Interface mutations in a nanobody designed against NAD(P)H-hydrate epimerase

The target was NAD(P)H-hydrate epimerase from Rhodobacterales.

Target sequence: MRSLERAAIASGRISGLDLMERAGTGVVEAIGEAWPDFRTPADVPRHAVVLCGPGNNGGDGFVVARLLRRRGWKVTLYLYGDPERLPPDARTNHDRWRRIGTLSALPAAPDFSTADLVVDALFGLGLTRPLTGFGPIFSALATAGRPVLAIDLPSGRDADALPDSVGWPSAPCSLAVTFHREKPLHARLRAEGIGVIVKPIGL

Starting nanobody, numbered sequentially rather than by an antibody scheme: QLQLVESGGGLVQAGGSMRLSCAASGFSSNKALGWHRQAPGKQRELVAKILRRYIFYDDSVKGRFTISRDNTKNTVYLQMNSLKVEDTAVYYCAALVFEDYQFKNYWGQGTQVTVSS

Predicted complex (target, then binder):
């Protein structure tokens, strides 16, 4: 998947920024497909909490936050990591978010009690070791019992679903939205009762 | 005690209806409950799940199946309408619980649903 994206960008067919916009757009579409009630008018704005990580998965999260805000959602966005170290496309979408919303550092135990939806954009592909230090956040997600949408895959999971990744700490997940085609993990997620939606991004 | 006990399966003709029940003691509304199915030779797949007021359906059953939950009776239901031969499977009640920083499934014993043409 990463190799295919890199090849498309290198060929000049599409920019990384365009792919990120398509990815975020696909996520917002999937939200309405998975939970049709979110498409209907509400007396008070629905509340999304978006957890952005320090890489391109977090960049997709910034796109989702902006698109949901434009659709009338209240959006609380937390960033894990240094905004000055964001990759270029993620930095561009961070800056676009900052024009319309606030940025807060990810606290150790966020309050999810008012969220209608949590968007997990912390970590996607490329994880090769268990996450450390995220236990309180994952526990807070589980205790709140709100729908959690993972961009690409639940943070902390191994995209290849290798045997030695069994037992790695990972975020609770109601729905994973992935792009182009499923990764090996997504078959495991379906078997676990986690929804999986695959969105095209023009690759 | 966490327990899941299914009932309601059986034989039904295509186009017919059937209602599955699952007694789901020990699960609060902040835990996801749902139905999965496993057709012969296939992987177990999610059919529908409910978490608080939020309901998710697999695309293959949208508009035909309805999941509901009665917390006073600790029961989750699956109303299956317009049944197709492709719906033939063992149906499992499941609870998706977060333990040890991972989701883990608690499964019922399963109930056979057979849709004849």
């Amino acid at each position: 998947m990463r190799s295919l994206e890199r090849a498309a960008i290198a060929s000049g067919r599409i920019s990384g920024l365009d792919l990120m916009e398509r990815a975020g757009t696909g996520v917002v579409e999937a939200i309405g497909e998975a939970w049709p009630d979110f498409r209907t008018p509400a007396d008070v704005p629905r509340h999304a909490v978006v957890l952005c990580g320090p890489g391109n998965n977090g960049g997709d999260g910034f796109v989702v936050a902006r698109l949901l805000r434009r659709r009338g959602w209240k959006v609380t966005l937390y960033l894990y990591g240094d905004p000055e170290r964001l990759p270029p496309d993620a930095r561009t979408n961070h800056d676009r978010w900052r024009r319309i919303g606030t940025l807060s550092a990810l606290p150790a135990a966020p309050d999810f009690s008012t969220a209608d939806l949590v968007v997990d954009a912390l970590f996607g592909l490329g994880l090769t070791r268990p996450l450390t230090g995220f236990g309180p956040i994952f526990s807070a997600l589980a205790t709140a019992g709100r729908p959690v949408l993972a961009i690409d895959l639940p943070s902390g999971r191994d995209a290849d679903a290798l045997p030695d990744s069994v037992g790695w700490p990972s975020a609770p997940c109601s729905l994973a939205v992935t792009f182009h085609r499923e990764k090996p993990l997504h078959a495991r997620l379906r078997a676990e009762g986690i929804g999986v939606i695959v969105k095209p991004i023009g690759l | 005690q966490l327990q899941l006990v299914e009932s309601g399966g059986g034989l039904v003709q295509a186009g017919g209806s059937m209602r599955l029940s699952c007694a789901a003691s020990g699960f609060s509304s902040n835990k996801a409950l749902g139905w999965h199915r496993q057709a012969p030779g296939k992987q177990r797949e999610l059919v529908a799940k409910i978490l608080r007021r939020y309901i998710f359906y697999d695309d293959s059953v949208k508009g035909r199946f309805t999941i509901s939950r009665d917390n006073t009776k600790n029961t989750v239901y699956l109303q299956m309408n317009s049944l197709k031969v492709e719906d033939t499977a063992v149906y499992y009640c499941a609870a998706l619980v977060f333990e040890d920083y991972q989701f883990k499934n608690y499964w019922g014993q399963g109930t056979q649903v057979t849709v004849s043409s």

All structures and outcomes described here are computed predictions, and none was measured in an experiment.

Trial 1. The mutation p.Tyr54Thr replaced a CDR2 tyrosine that lay against target Phe38 and Pro147 and hydrogen-bonded to Asp116. This change in the binder was expected to lower affinity greatly. No reliable complex was obtained, plausibly because threonine was too short to reach these partners. The starting design remained the parent, the best design so far and the basis for the next comparison.

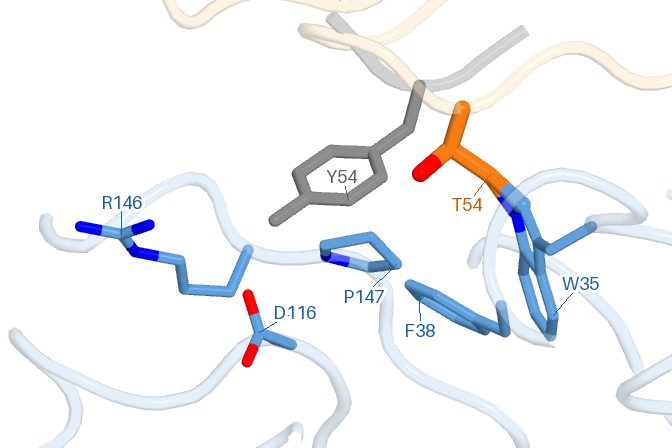
Close-up of p.Tyr54Thr, with the old side chain gray, the new one orange and target residues, including Phe38, Asp116 and Pro147, blue. Dashes in these pictures mark polar contacts in a single prediction; the description keeps to bonds found in a majority of the models.

Trial 2. In CDR1, p.Asn30Thr altered a residue that hydrogen-bonded to the backbone of target Thr143. When modeled, it appeared to impair binding severely. The binder could not be placed with confidence, which suggested that the shorter, branched threonine could not stand in for the amide.

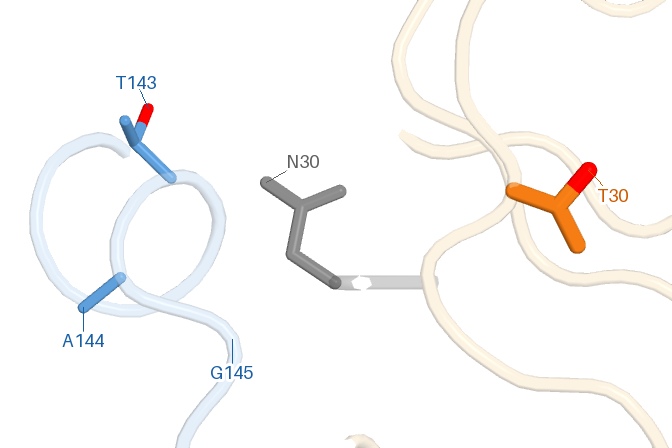
The p.Asn30Thr variant laid onto the parent's pose, beside target Thr143, Ala144 and Gly145.

Trial 3. The mutations p.Tyr54Leu and p.Phe56Tyr changed the tyrosine facing target Phe38, Pro147 and Asp116 and a phenylalanine resting on target Ala34 and Gly195. What the pair produced was much weaker predicted binding. No dependable arrangement emerged. Losing the ring and hydroxyl at position 54 may have sufficed, so the effect of binder Tyr56 remained unknown.

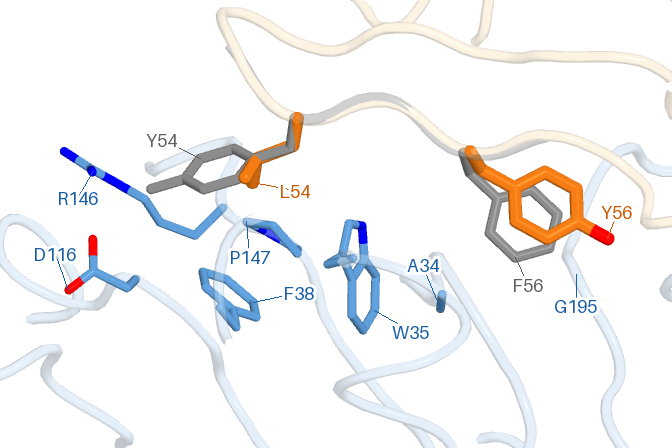
The p.Tyr54Leu and p.Phe56Tyr variant superimposed on the parent's pose, with target Ala34, Phe38, Asp116, Pro147 and Gly195.

Trial 4. Here p.Ile55Thr changed a residue that only grazed target Ala34 and Trp35, while p.Phe98Tyr changed a CDR3 ring seated against target Phe138, Ala142 and Pro172. Together they were expected to raise affinity, and both entered the parent. Binder Thr55 stayed peripheral, whereas Tyr98 kept the ring's contacts and reached target Ser170, hydrogen-bonding to its backbone. That bond was a plausible source of the gain, although neither mutation was tried alone.

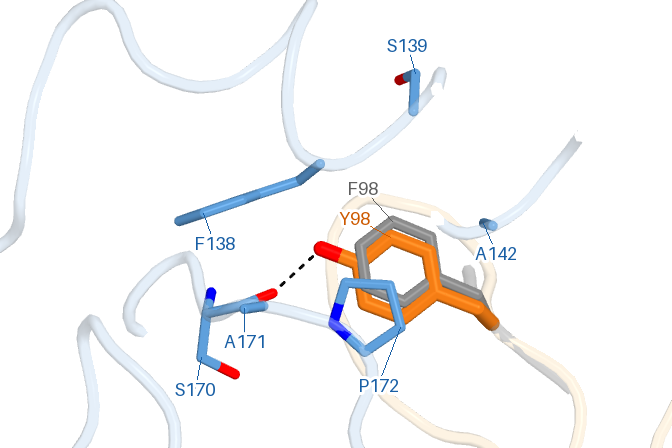
The p.Phe98Tyr site with target Phe138, Ala142, Ser170 and Pro172.

Trial 5. The pair p.Phe56Leu and p.Tyr98Lys replaced two rings, the first touching target Ala34, Leu175 and Gly195, the second target Phe138, Ala142, Ser170 and Pro172. In the model, this appeared to impair binding greatly. The complex was too uncertain to assign contacts. A charge on a largely nonpolar patch, reduced packing at position 56, or both could have been responsible.

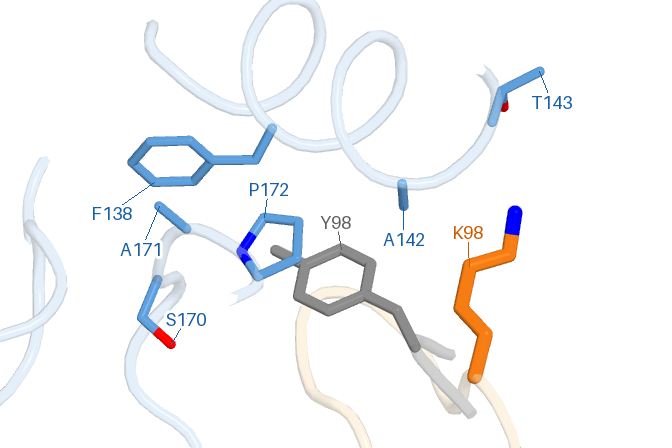
View of p.Tyr98Lys near target Phe138, Ala142 and Pro172.

Trial 6. The mutation p.Tyr54His, facing target Phe38, Pro147 and Asp116, was combined with p.Tyr101Gly. Binder Tyr101 had rested on target Gly135 and Pro169 and shared a backbone-to-backbone hydrogen bond with Ser170. What resulted was far weaker computed binding, with no trustworthy placement. Histidine probably lacked tyrosine's reach, and glycine may have loosened CDR3 as well as removing a ring, but these effects could not be separated.

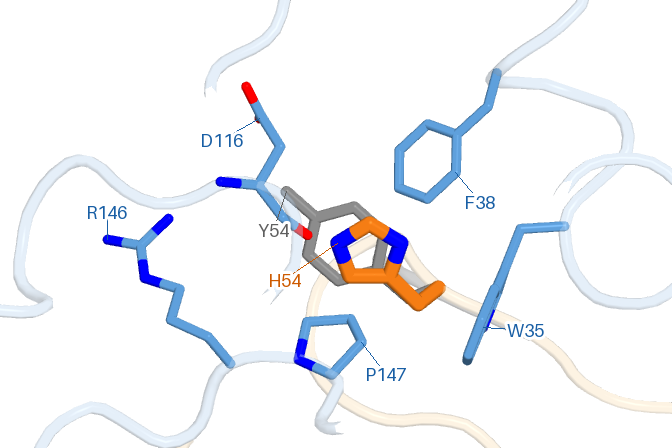
Overlay of p.Tyr54His on the parent's pose, with target Phe38, Asp116 and Pro147.

Trial 7. With p.Tyr54Gly, the binder gave up the side chain that met target Phe38, Pro147 and Asp116. Affinity was expected to fall sharply. The model settled on no convincing complex, consistent with this tyrosine serving as an anchor for CDR2.

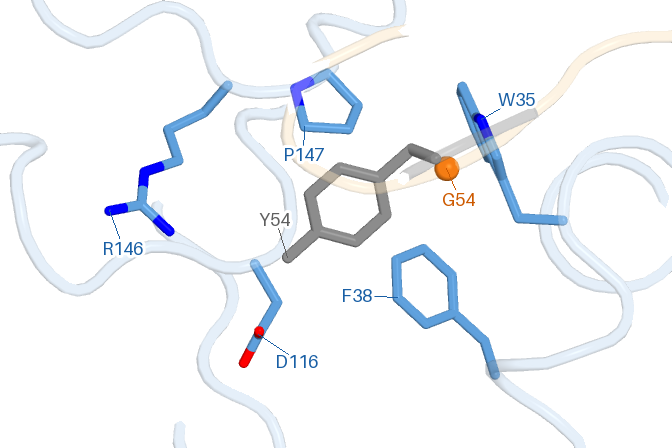
The p.Tyr54Gly variant placed on the parent's pose, near target Phe38, Asp116 and Pro147.

Trial 8. The mutation p.Tyr54Phe removed the hydroxyl that bonded to target Asp116 from the ring that touched target Phe38 and Pro147. As modeled, it appeared to impair binding. Binder Phe54 retained both packing partners but lost the hydrogen bond. The penalty was milder than with threonine or glycine, implying that ring and hydroxyl each contributed.

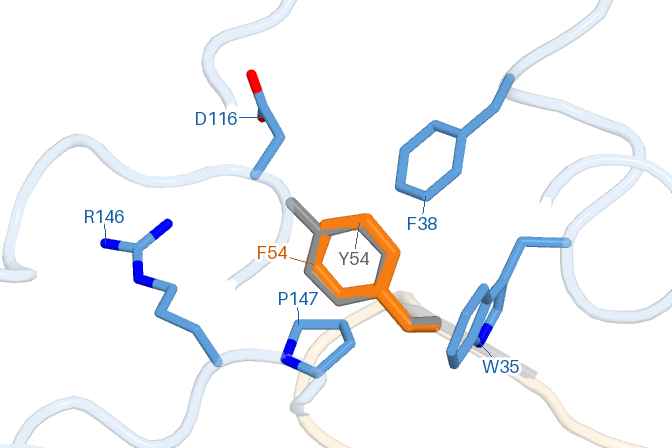
Close-up of p.Tyr54Phe among target Phe38, Asp116 and Pro147.

Trial 9. In p.Asn30Met, methionine replaced the asparagine bonded to the backbone of target Thr143. What this produced was much weaker predicted binding. The variant's position on the target was unresolved. Since threonine had also fared poorly, the site seemed to need a polar group with the particular reach and geometry of asparagine.

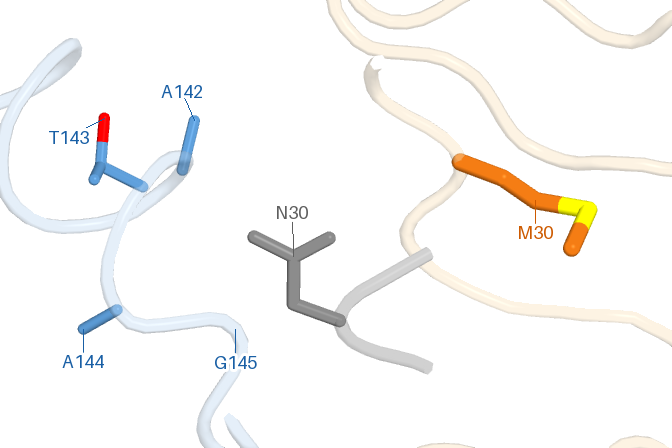
Overlay of p.Asn30Met on the parent's pose, beside target Ala142, Thr143 and Ala144.

Trial 10. The CDR3 mutation p.Leu96Gln replaced a leucine in marginal contact with target Glu192 and Ile194. It was expected to raise affinity and was carried forward. Binder Gln96 hydrogen-bonded to the backbone of target Glu192. The amide probably helped by engaging a main-chain group to which a hydrocarbon side chain could not bond.

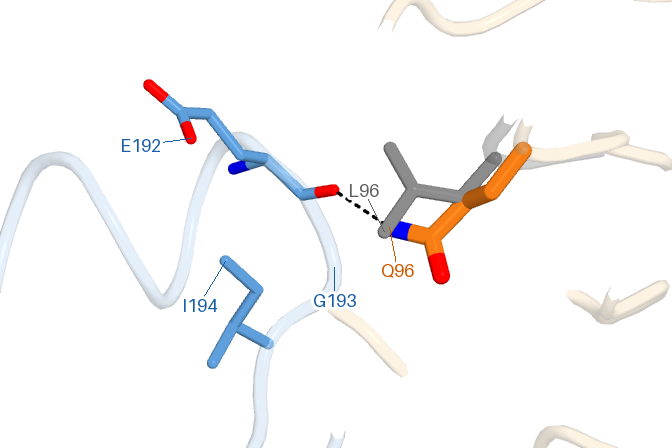
The p.Leu96Gln site with target Glu192, Gly193 and Ile194.

Trial 11. The CDR2 mutation p.Leu51His replaced a leucine lying against target Gly145 and Arg146. Once modeled, it appeared to impair binding severely. No credible binding mode was found. The rigid, polar imidazole may have fitted this target loop less well than an aliphatic side chain.

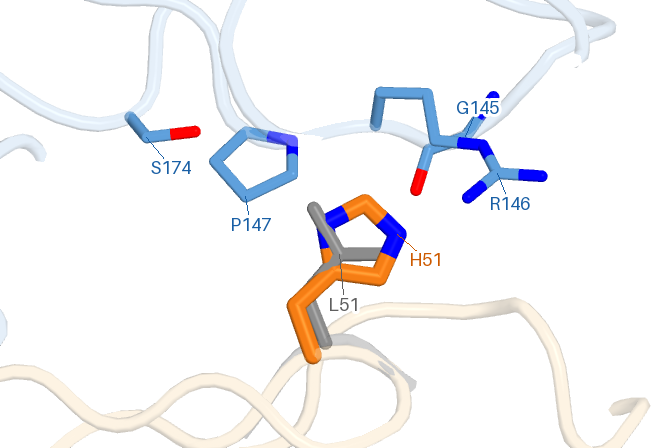
View of p.Leu51His beside target Gly145, Arg146 and Pro147.

Trial 12. Here p.Thr55Val changed a residue that brushed target Ala34 and Trp35, and p.Gln102Ser one that touched target Gly167 and hydrogen-bonded to the Trp168 backbone. What they produced was weaker predicted binding. Binder Val55 remained marginal and Ser102 made no persistent contact, although binder Phe103 gained packing against target Ile194. Serine's shorter reach was the likelier cause, but a contribution from valine could not be excluded.

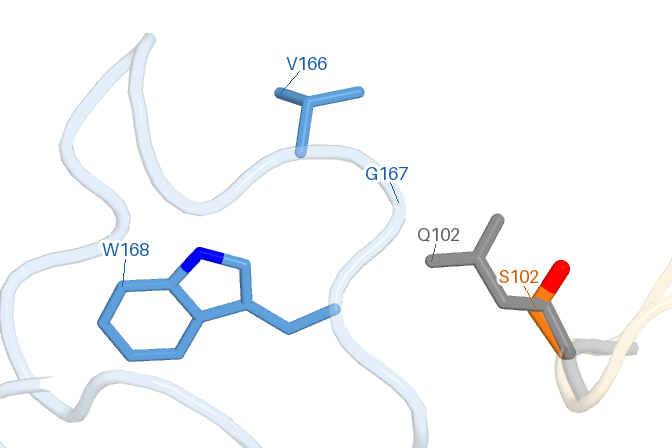
Close-up of p.Gln102Ser with target Val166, Gly167 and Trp168.

Trial 13. The mutation p.Tyr98Ile replaced the tyrosine that contacted target Phe138, Ala142 and Pro172 and bonded to the Ser170 backbone. It was expected to lower affinity greatly. Isoleucine kept only target Ala142 and Pro172, and neighboring contacts shifted. Binder Gln102 lost its bond to target Trp168, binder Phe103 exchanged target Pro172 and Cys173 for Glu192 and Ile194, and binder Gln96 gained a bond to the target's Gly193 backbone. The tyrosine therefore seemed to help position much of CDR3.

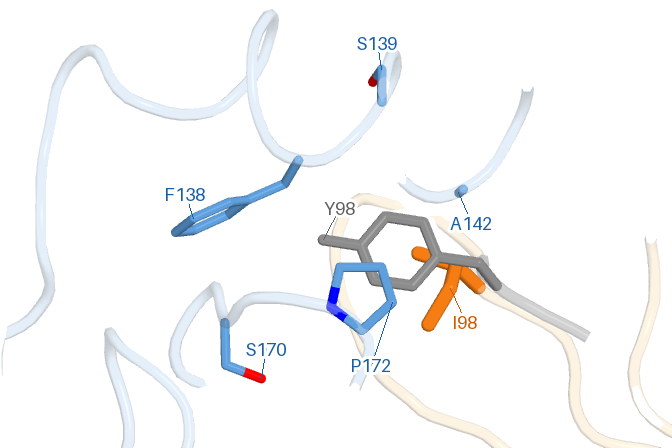
The p.Tyr98Ile site among target Phe138, Ala142, Ser170 and Pro172.

Trial 14. The mutation p.Phe56Trp enlarged the ring on target Ala34, Leu175 and Gly195, while p.Tyr101His changed the residue touching target Gly135 and Pro169 and bonded to Ser170. The modeled pair appeared to impair binding. Binder Trp56 lost target Leu175, and binder His101 lost target Gly135 but kept the backbone hydrogen bond. Framework His36 also parted from target Gly193. Either new ring may have matched its surface less closely.

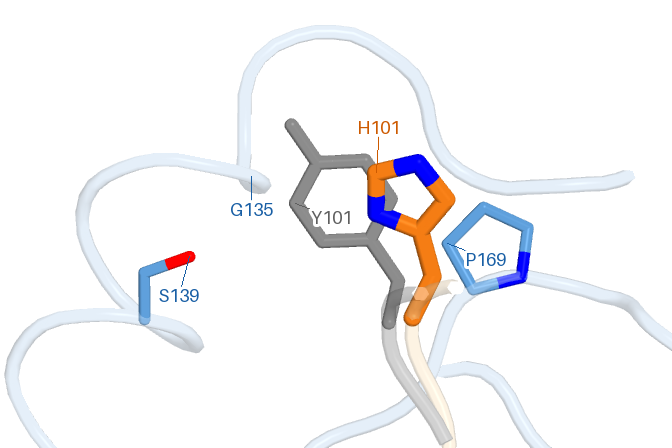
View of p.Tyr101His with target Gly135, Ser139 and Pro169.

Trial 15. In p.Phe103Met, a flexible side chain replaced a CDR3 ring resting on target Pro172 and Cys173. What it produced was tighter predicted binding, and the variant became the parent. Binder Met103 touched only target Pro172, so the contacts did not explain the improvement.

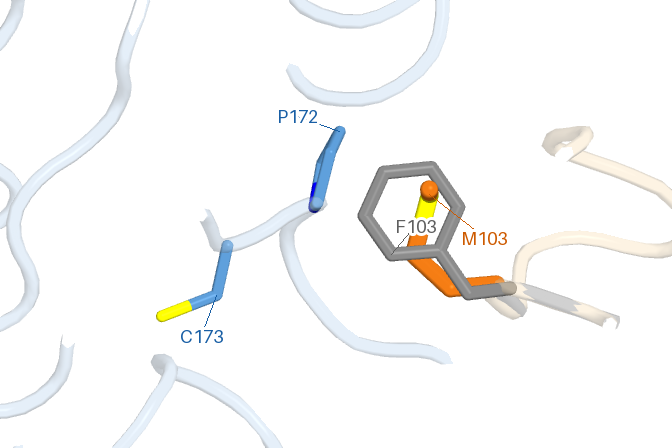
Close-up of p.Phe103Met beside target Pro172 and Cys173.

Trial 16. The mutation p.Tyr54Phe was made in the updated parent, where the tyrosine still met target Phe38, Pro147 and Asp116. It was expected to lower affinity. The ring kept its packing and added target Trp35, but the Asp116 hydrogen bond disappeared. Binder Arg53 also no longer lay near the like-charged target Arg146. Apparently neither the added contact nor any eased repulsion made up for the hydroxyl.

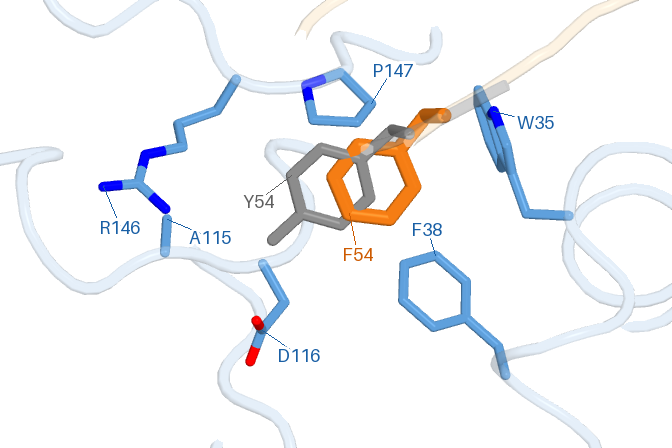
The p.Tyr54Phe site with target Trp35, Phe38, Asp116 and Pro147.

Trial 17. With p.Gln96Ile, a branched hydrocarbon replaced the amide bonded to the backbone of target Glu192. In the model, it appeared to impair binding. Binder Ile96 only skimmed target Glu192 and Gly193, although binder Gln102 gained a bond to the target's Gly167 backbone. Isoleucine thus resembled the earlier leucine, supporting the inference that position 96 benefited from a hydrogen bond.

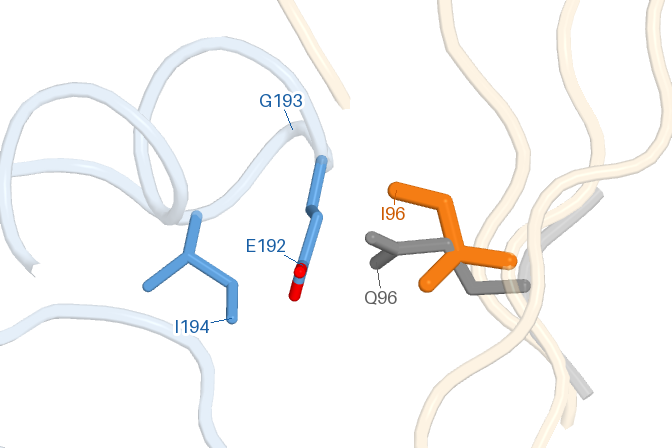
View of p.Gln96Ile near target Glu192, Gly193 and Ile194.

Trial 18. The mutations p.Leu51His and p.Tyr54Arg replaced the leucine against target Gly145, Arg146 and Pro147 and the tyrosine against target Phe38, Pro147 and Asp116. What they produced was far weaker predicted binding. Binder His51 retained only target Gly145. Binder Arg54 lay along target Trp35, Phe38 and Pro147 and formed a salt bridge with Asp37 instead of bonding to Asp116. Elsewhere, binder His36 and Gln96 gained bonds to the target's Gly193 backbone, but binder Asn30 lost its bond to target Thr143, and binder Arg53 lost both its salt bridge to target Asp116 and its proximity to Arg146. The new interactions apparently could not offset this disruption, which could not be assigned to either mutation alone.

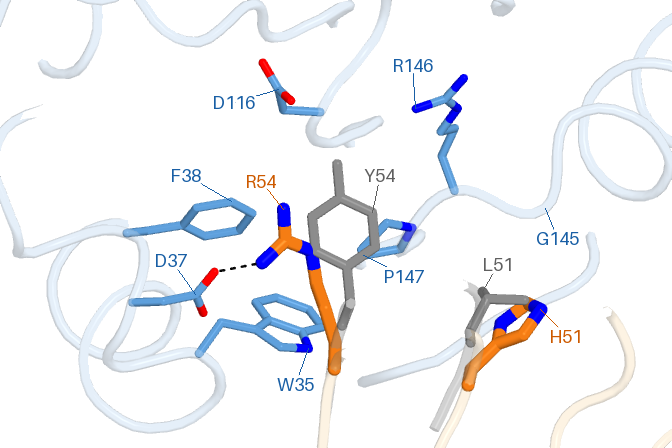
Close-up of p.Tyr54Arg and p.Leu51His with target Asp37, Phe38, Asp116, Gly145 and Pro147.

The best design overall was that of trial 15, carrying p.Ile55Thr, p.Leu96Gln, p.Phe98Tyr and p.Phe103Met. It ranked far above the starting nanobody, and its interface was predicted with confidence.

Final sequence: QLQLVESGGGLVQAGGSMRLSCAASGFSSNKALGWHRQAPGKQRELVAKILRRYTFYDDSVKGRFTISRDNTKNTVYLQMNSLKVEDTAVYYCAAQVYEDYQMKNYWGQGTQVTVSS

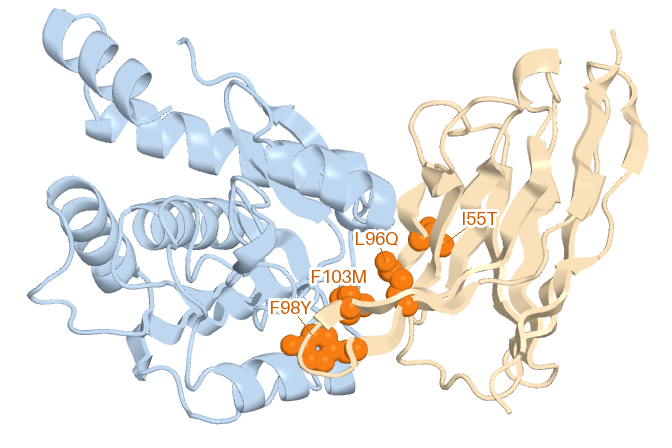
The whole final complex, with the target pale blue, the binder pale orange and the side chains that differ from the start as orange spheres.

Taken together, the predictions favored a binder that combined close packing with hydrogen bonds, many of them to the target's backbone. Tyrosine did both at binder position 54, against target Phe38, Pro147 and Asp116, and at position 98, against target Phe138, Ala142, Pro172 and the Ser170 backbone. Amides were preferred at binder positions 30 and 96, with asparagine reaching the backbone of target Thr143 and glutamine that of Glu192. Leucine suited position 51 better than histidine, and methionine suited position 103 better than phenylalanine.

The case for keeping binder Phe56 and Tyr101 as packing rings and Gln102 as a long polar side chain was less direct, because each was changed only in a pair. Position 55 stayed peripheral. Binder Lys49, Arg52, Lys62 and Asn105 bonded to the target's backbone and binder Arg53 paired with target Asp116, but none was varied.

The predictions argued against removing the ring at binder position 54 or 98, dropping the hydroxyl at 54, or placing nonpolar side chains at 30 or 96. They favored adding hydrogen bonds where doing so left the established contacts of the binding loops in place.